# Tuning a minibinder against an acyl-homoserine-lactone synthase

The starting design is a 76-residue minibinder that pairs its first strand with a strand of the target, a Pseudomonas acyl-homoserine-lactone synthase, and lays a helix alongside.

Target: MHCFEYTCFTEMDQAARESLGRFRHAVFIQRLGWEVAGTQRDQGLEFDQFDGAHTHYVIARDPDGAIVGCTRLLPTTQPYLLGEVFPHLCEQAPASNPATWEISRYAATSTDPQLGIALFKATIRLARAMGASDVVAVTNCALERYFKQHGVTFSRLGTPVSQEHQRLVSLKFPADQFSTFPHSLLARAAAWPARPQYLVPAC

Starting design: MKRLRLKLVEDEDEEVEDLAFSIALAAAMYFNDNLKEYSPKYYELKVKINDELYFDLDVYIDKNGDTTVIIVPKRR

Predicted starting complex, target first:
């Protein structure tokens, strides 16, 4: 059973924030060796300047409620990672509009080989629900191959750059590629009844 | 946005799982957008795809407005 929790920074209490920060620290600081400004490494928490009032998260949990994956989703109408830190990965100026969102801090444990792609799809669906036409990301060429192998549609925003023993690349994903249930059917079901109803997808 | 929790009973067909999560998110967002008061509520919904496939949805809304959708694929 896959369990995805959709939340934002402002809706999380301190315990929830610490739980996420410890998971991110374990993956990005301890396992991957990242040095990121704004981390609380002495406290075992990983957060940066983009974790705040406009930040959304998708959290994957196992049946016991433990975090087994996470993503971060940021609007491009506010400062975001690609736009502020990695604009050199883009041939054109990074987007800044309500229809473009950014995914970052993508991690999943390897206990379920399908968790990573399921979590990615869940995050793209959230971006679409928030009004996105496109989702952008900074990633590496290994993850780019992973997305291609899974049939994910994307384009590069610039040429890969070798940096810190990685080949970094910026990608753009059409936000509607995993949304198979039209919003129009939900609007027609505005009175979601207490009794069963049948809905037929328009597409 | 209140906390949304989506739970899928697993299916062998990846397309069925993708569709289930798309429906569950859409349902959760609908209730979140149309929530007028924070009181515990429960809904049972069915979504028919075709003559051979439908989904059962259980929707739980707690006193804080947090919404949980459990979605189960059903075949005839």
């Amino acid at each position: 059973m896959h369990c995805f929790e959709y939340t934002c920074f402002t809706e999380m209490d301190q315990a929830a924030r610490e739980s996420l920060g410890r998971f991110r620290h374990a993956v990005f600081i301890q396992r991957l060796g990242w040095e990121v400004a704004g981390t609380q490494r002495d406290q075992g928490l990983e957060f940066d300047q983009f974790d705040g009032a406009h930040t959304h998260y998708v959290i994957a949990r196992d049946p016991d409620g433990a975090i087994v994956g996470c993503t971060r989703l940021l609007p491009t109408t506010q400062p975001y990672l690609l736009g502020e830190v990695f604009p050199h990965l883009c041939e054109q100026a990074p987007a800044s509009n309500p229809a473009t969102w950014e995914i970052s801090r993508y991690a999943a444990t390897s206990t379920d080989p399908q968790l990573g792609i399921a979590l990615f799809k869940a995050t793209i669906r959230l971006a679409r629900a928030m009004g996105a036409s496109d989702v952008v990301a900074v990633t590496n060429c290994a993850l780019e191959r992973y997305f291609k192998q899974h049939g994910v549609t994307f384009s590069r925003l610039g040429t890969p750059v070798s940096q810190e023993h990685q080949r970094l690349v910026s990608l753009k994903f059409p936000a509607d590629q995993f949304s198979t249930f039209p919003h129009s059917l939900l609007a027609r079901a505005a009175a979601w009844p207490a009794r069963p109803q049948y809905l037929v997808p328009a597409c | 946005m209140k906390r949304l929790r989506l739970k899928l009973v697993e299916d062998e067909d990846e397309e069925v799982e993708d569709l289930a999560f798309s429906i569950a998110l859409a349902a959760a967002m609908y209730f979140n957008d149309n929530l007028k008061e924070y009181s515990p509520k429960y809904y049972e919904l069915k979504v028919k795809i075709n003559d051979e496939l439908y989904f059962d949805l259980d929707v739980y809304i707690d006193k804080n407005g947090d919404t949980t959708v459990i979605i189960v694929p059903k075949r005839r």

Every structure and binding outcome here is a computed prediction, with no assay behind it. Mutations are always in the binder, and target residues are marked as such.

Binder L4, L6 and L8 make backbone hydrogen bonds to target Y6, F4 and H2. On the helix, E14 and D18 form salt bridges with target K121, and D18 also with target R125. Further along, hydrophobic side chains meet target F181, L186 and W192.

## Mutant 1

Problem: What does K2R/F21H/F31R/L57F do to the starting design?

Solution: Predicted binding is much weaker, and the binder cannot be placed reliably. Originally, K2 pairs with target E11, F21 rests against target H2 and F4, and F31 against target W192. Making both phenylalanines polar may cost hydrophobic contact.

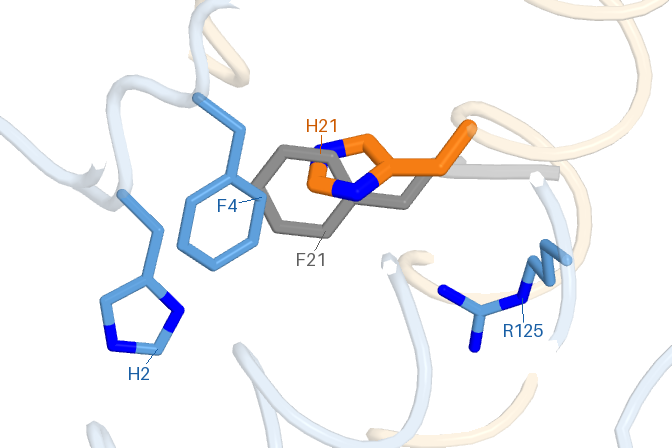
F21H near target H2, F4 and R125, with the old side chain gray, the new one orange and the target blue. In every panel, a dashed line is a polar contact in that particular model; only those that persist from model to model count as bonds in the text.

## Mutant 2

Problem: How does L8I/K48R/I49Y/L57R fare?

Solution: It is predicted to destabilize the complex greatly, leaving its arrangement uncertain. Only L8 had a stable contact, through its backbone to target H2. The other strand mutations might disturb the binder's fold.

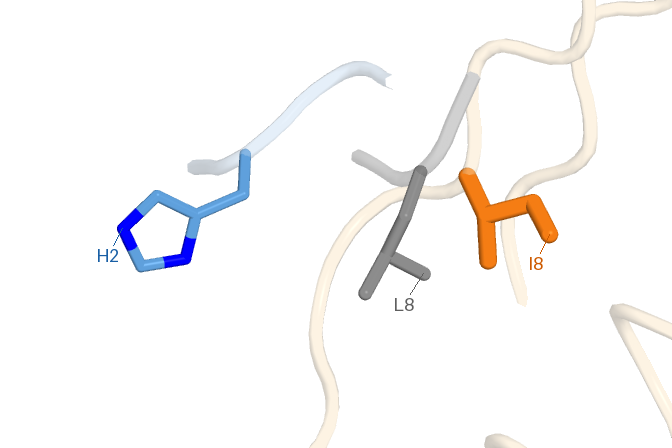
L8I beside target H2.

## Mutant 3

Problem: What follows from D18N/F31A?

Solution: The pair is computed to be highly unfavorable, with no dependable docking. Asparagine lacks the charge D18 offers target K121 and R125, while alanine removes the ring that met target W192.

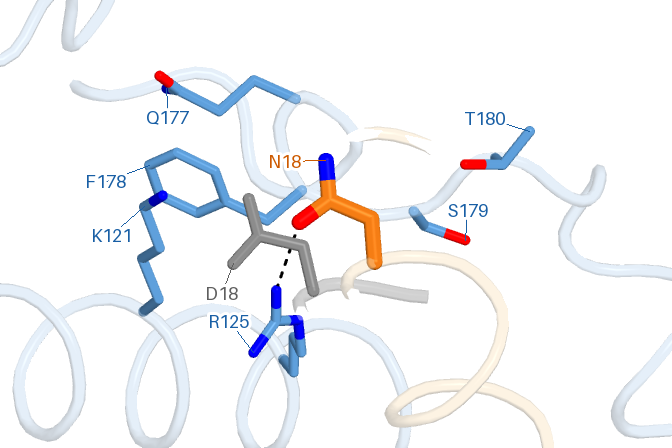
D18N with target K121, R125 and Q177 through T180.

## Mutant 4

Problem: And L6M/D18N?

Solution: Predicted binding is again far weaker, with placement unresolved. Flexible methionine replaces the leucine against target Y6. Both D18N mutants suffer, suggesting that the charge matters, though neither isolates it.

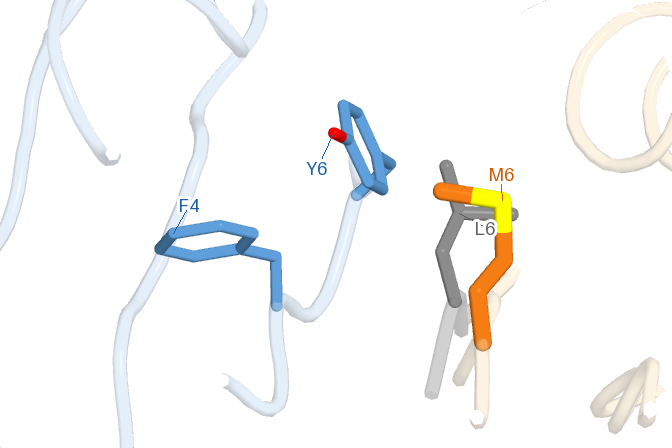
L6M beside target F4 and Y6.

## Mutant 5

Problem: What happens with the aromatic pair K2W/E14Y?

Solution: It is predicted to be very harmful, and no trustworthy complex emerges. Neither ring can replace the original salt bridges, from K2 to target E11 and from E14 to target K121.

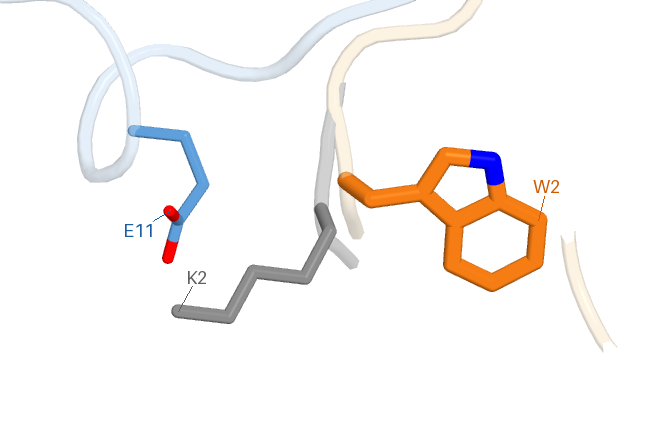
K2W near target E11.

## Mutant 6

Problem: How does K2G/L4Q/R5L/A27L compare?

Solution: The computed effect is strongly unfavorable, and the binder's position is unclear. K2's charge is gone, polar glutamine replaces the leucine against target Y6, and R5 no longer offers a positive charge beside target E5. A27 only grazed target L186 and W192.

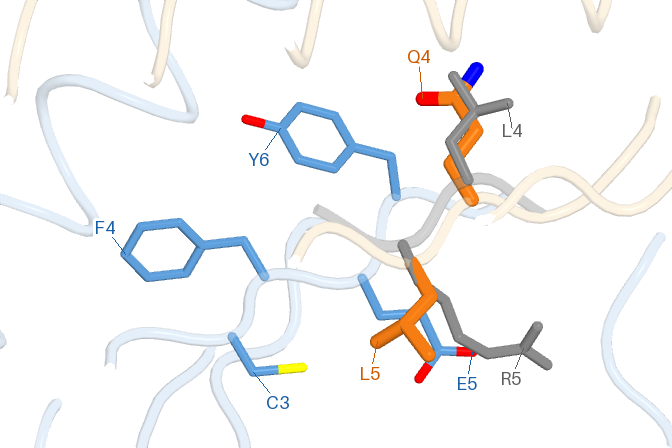
L4Q/R5L, laid onto the earlier design's pose, with target C3, F4, E5 and Y6.

## Mutant 7

Problem: What does L6A/L25E/E44R/L45A do?

Solution: Predicted binding is far weaker, without a reliable pose. L6 and L25 flanked target Y6, and L45 met target W192 and P193. Shrinking or charging these leucines probably strips away hydrophobic cover.

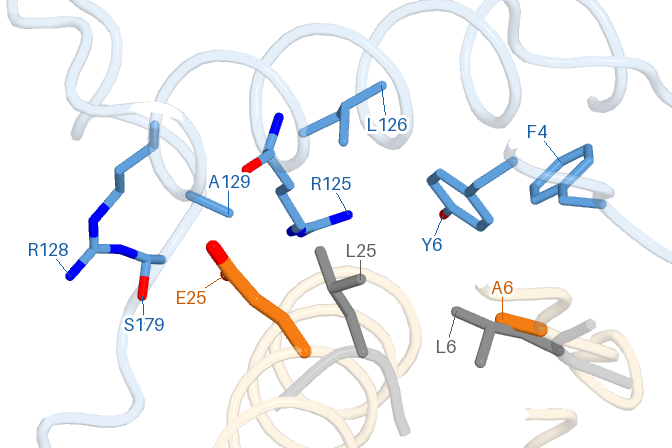
L25E/L6A among target F4, Y6, R125, L126 and A129.

## Mutant 8

Problem: What about K2R/R3K, which swaps charged residues in the opening loop?

Solution: The swap is predicted to destabilize the complex sharply. K3 keeps the salt bridge to target E5, but R2 loses the one to target E11. Elsewhere, E10 releases target M1 and V47 leaves target F181. Equal charge need not mean equal geometry.

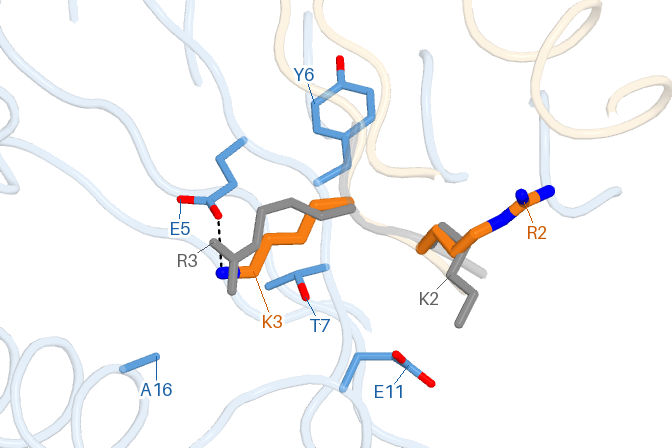
R3K/K2R with target E5, Y6, T7 and E11.

## Mutant 9

Problem: How does the helix respond to L25I/Y30M?

Solution: These mutations are predicted to be very harmful, leaving the docking in doubt. L25 lay against target Y6 and R125, and Y30 against target A190 and W192. Isoleucine's branching near the backbone may suit the helix less well.

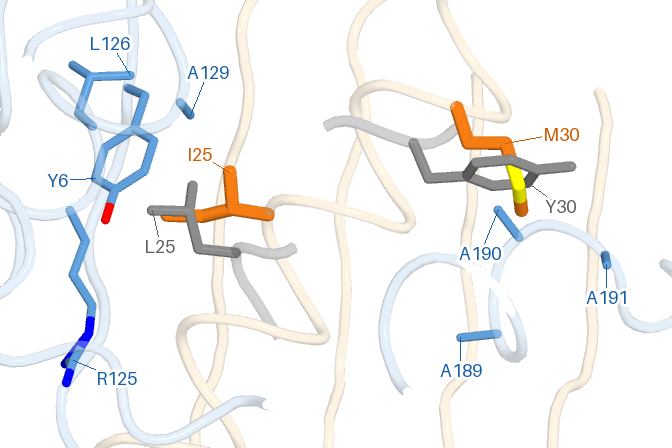
L25I/Y30M near target Y6, R125, A129 and A190.

## Mutant 10

Problem: What comes of L6F/F21M/L25F/E44D?

Solution: It is computed to be markedly unfavorable. F6 adds side-chain contact with target F4, and F25 reaches target L126 and A129. However, M21 loses target H2, and binder M1 and R3 loosen against target Y6 and E5. The new rings may crowd the strand pairing.

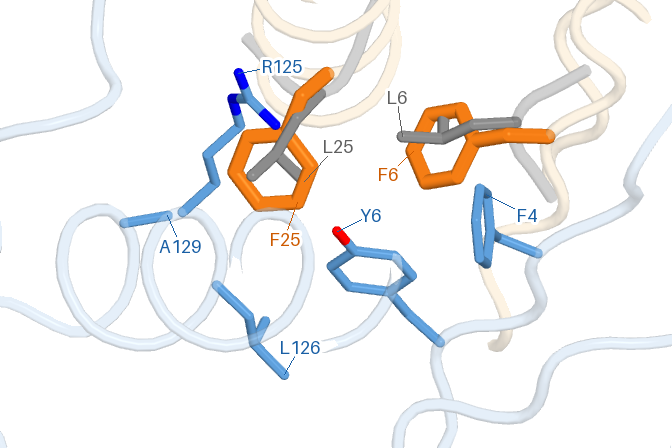
L25F/L6F with target F4, Y6, R125, L126 and A129.

## Mutant 11

Problem: What is the effect of R3K/S22T/L25M/V47D?

Solution: Predicted binding is much weaker. The binder shifts: T22 meets target F181 and L185, M25 loses target R125, and D47 trades target F181 for W192, a hydrophobic neighbor ill suited to its charge. K3 nears the like-charged target R61, and D18's bridge to target K121 breaks.

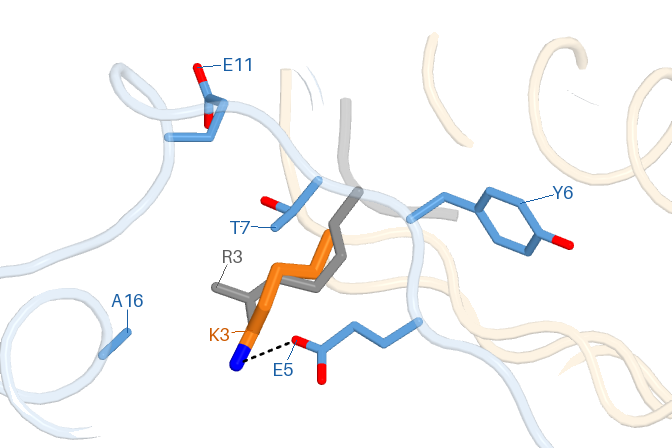
R3K near target E5, Y6 and T7.

## Mutant 12

Problem: How does L4I/F31Y perform?

Solution: It is predicted to stabilize the complex greatly and becomes the best design so far. I4 keeps leucine's contacts with target Y6, while Y31 has no consistent partner where F31 met target W192. D11 replaces E10 in bonding to target M1's backbone, and E17 gains a hydrogen bond to target H2. Isoleucine's preference for strands may help, but the mutated residues' contacts do not explain the gain.

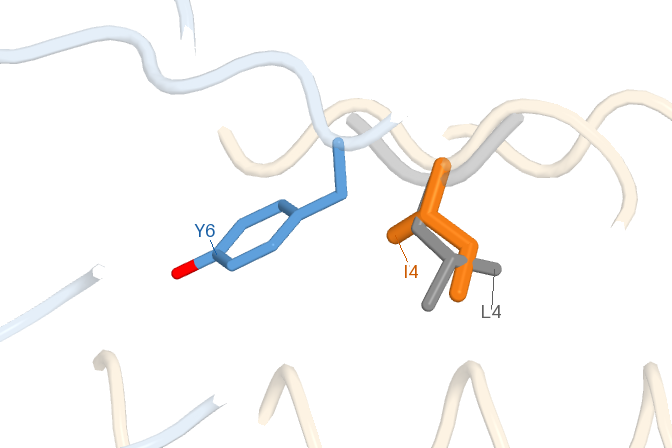
L4I beside target Y6.

## Mutant 13

Problem: What does adding R3K/L6V/V9A/S22E do?

Solution: Predicted binding is stronger, so these mutations join L4I/F31Y in the best design so far. Where serine only brushed the target, E22 lies against target R125 and hydrogen-bonds to target T180 and the backbone of target T180 and F181. Its reach and carboxylate plausibly drive the gain, though it is not tested alone. V6 preserves the strand pairing, A9 still skims target M1, and K3 touches target E5 and T7 without R3's salt bridge.

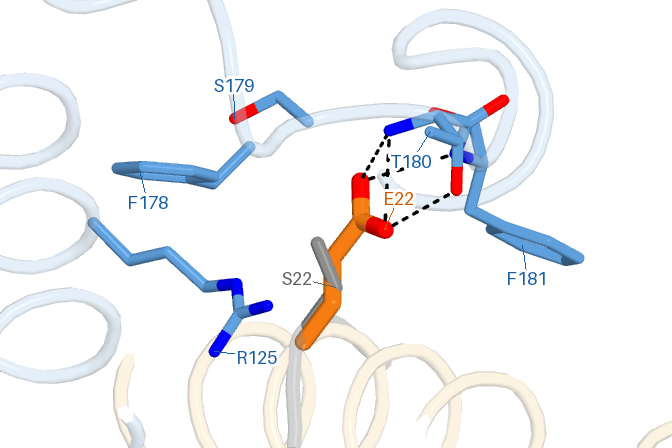
S22E with target R125, F178, S179, T180 and F181.

## Mutant 14

Problem: What changes with V6T/A9L/E17I/I49V?

Solution: Predicted binding is about the same, so mutant 13 stays. T6 adds a hydrogen bond to target Y6, and L9 settles against target M1. Perhaps offsetting this, I17 abandons target H2 for Q114, V49 withdraws from target F181, and D18 loses its bridge to target R125.

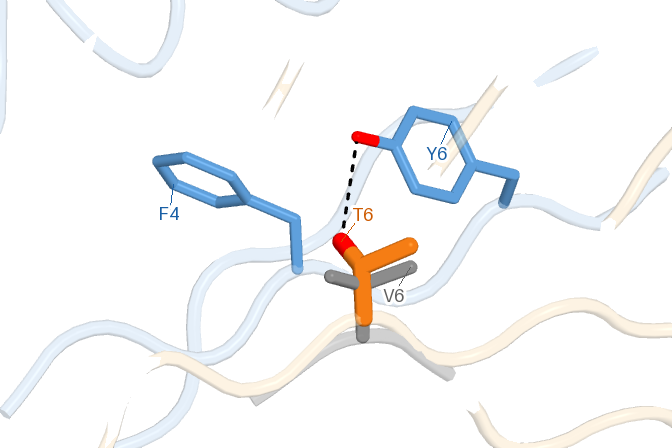
V6T beside target F4 and Y6.

## Mutant 15

Problem: Where does A27L/Y30M/V47W/Y60H lead?

Solution: The set is predicted to be harmless, but is not kept. Positions 27 and 30 lose target W192, while bulky W47 exchanges target F181 for L186 and A189, possibly compensating. Position 60 stays off the interface.

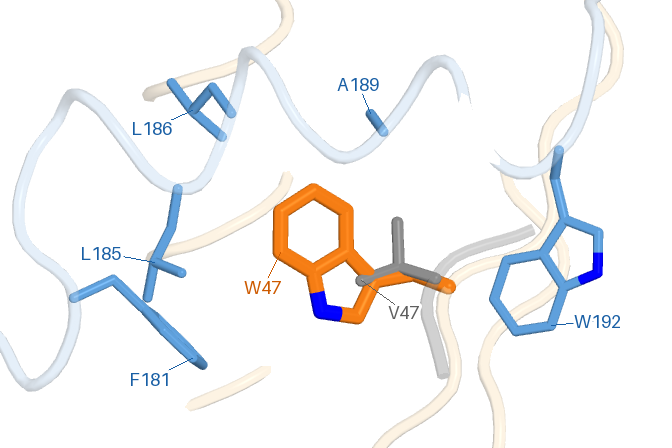
V47W among target F181, L185, L186, A189 and W192.

## Mutant 16

Problem: What does exchanging helix residues in L19M/M29L do?

Solution: It is computed to be roughly neutral, and mutant 13 stands. M19 meets target F181 as leucine did, while L29 touches target A129 more lightly than methionine. Both positions remain hydrophobic, which may be enough.

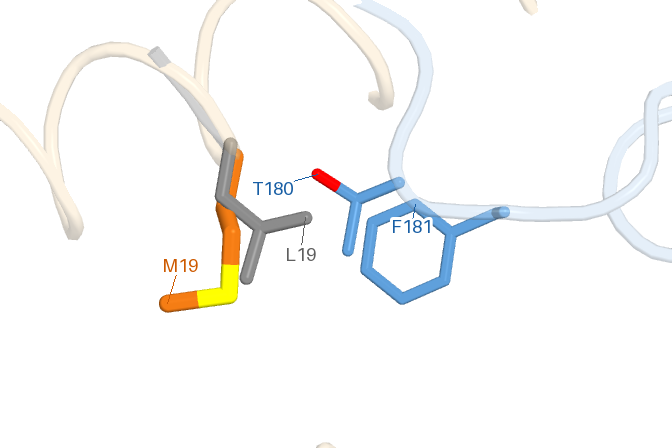
L19M near target T180 and F181.

## Mutant 17

Problem: How does L8V/F21S turn out?

Solution: Predicted binding hardly changes, and the pair is not carried forward. V8 keeps the backbone bond to target H2. Small S21 gives up the ring's contacts with target H2 and F4, while E10 takes over from D11 at target M1. That ring appears dispensable in this setting.

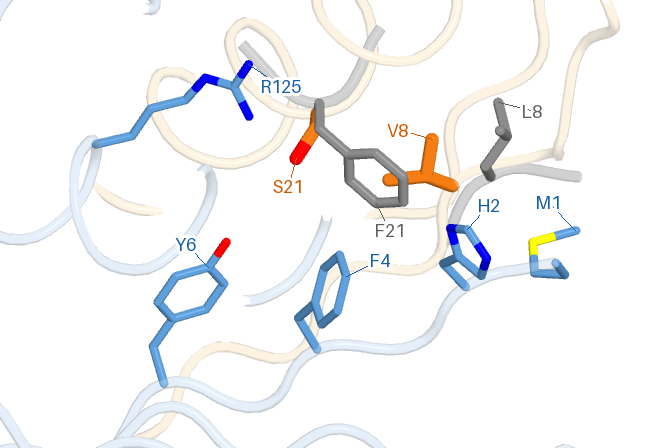
F21S/L8V with target M1, H2, F4, Y6 and R125.

## What this target wants

The best design overall is mutant 13, R3K/L4I/L6V/V9A/S22E/F31Y relative to the start, with much stronger predicted binding and a confidently modelled interface.

Final design: MKKIRVKLAEDEDEEVEDLAFEIALAAAMYYNDNLKEYSPKYYELKVKINDELYFDLDVYIDKNGDTTVIIVPKRR

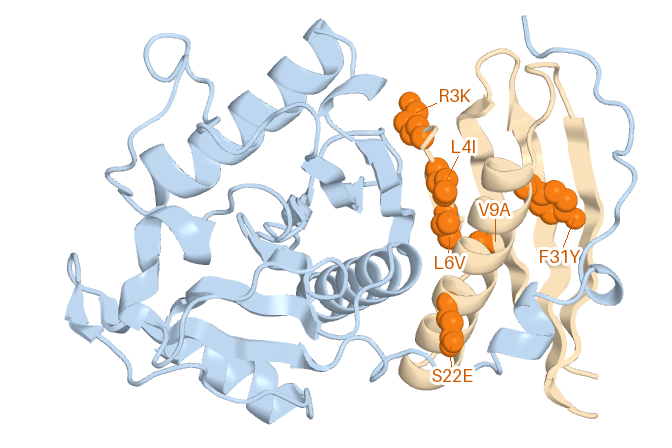
The final complex, target pale blue and binder pale orange, with side chains that differ from the start as orange spheres.

The predictions favor a strand whose positions 4, 6 and 8 pair with target Y6, F4 and H2, using compact, strand-friendly side chains such as I4 and V6. They favor complementary charges: K2 for target E11, and E14 and D18 for target K121 and R125. Glutamate at 22 suits the target loop at T180 and F181.

Hydrophobic side chains complete the modelled interface: L25 against target Y6, positions 19, 23, 47 and 49 around target F181, and L45 against target W192. In the final model, Y31 also hydrogen-bonds to target P193's backbone. Positions 21 and 30 appear more forgiving in the improved design.

Since mutations always come in groups, the cautions are inferences. The predictions argue against replacing K2 or L25, neutralizing E14 or D18, crowding target Y6 with large rings, and putting charges into the hydrophobic patches.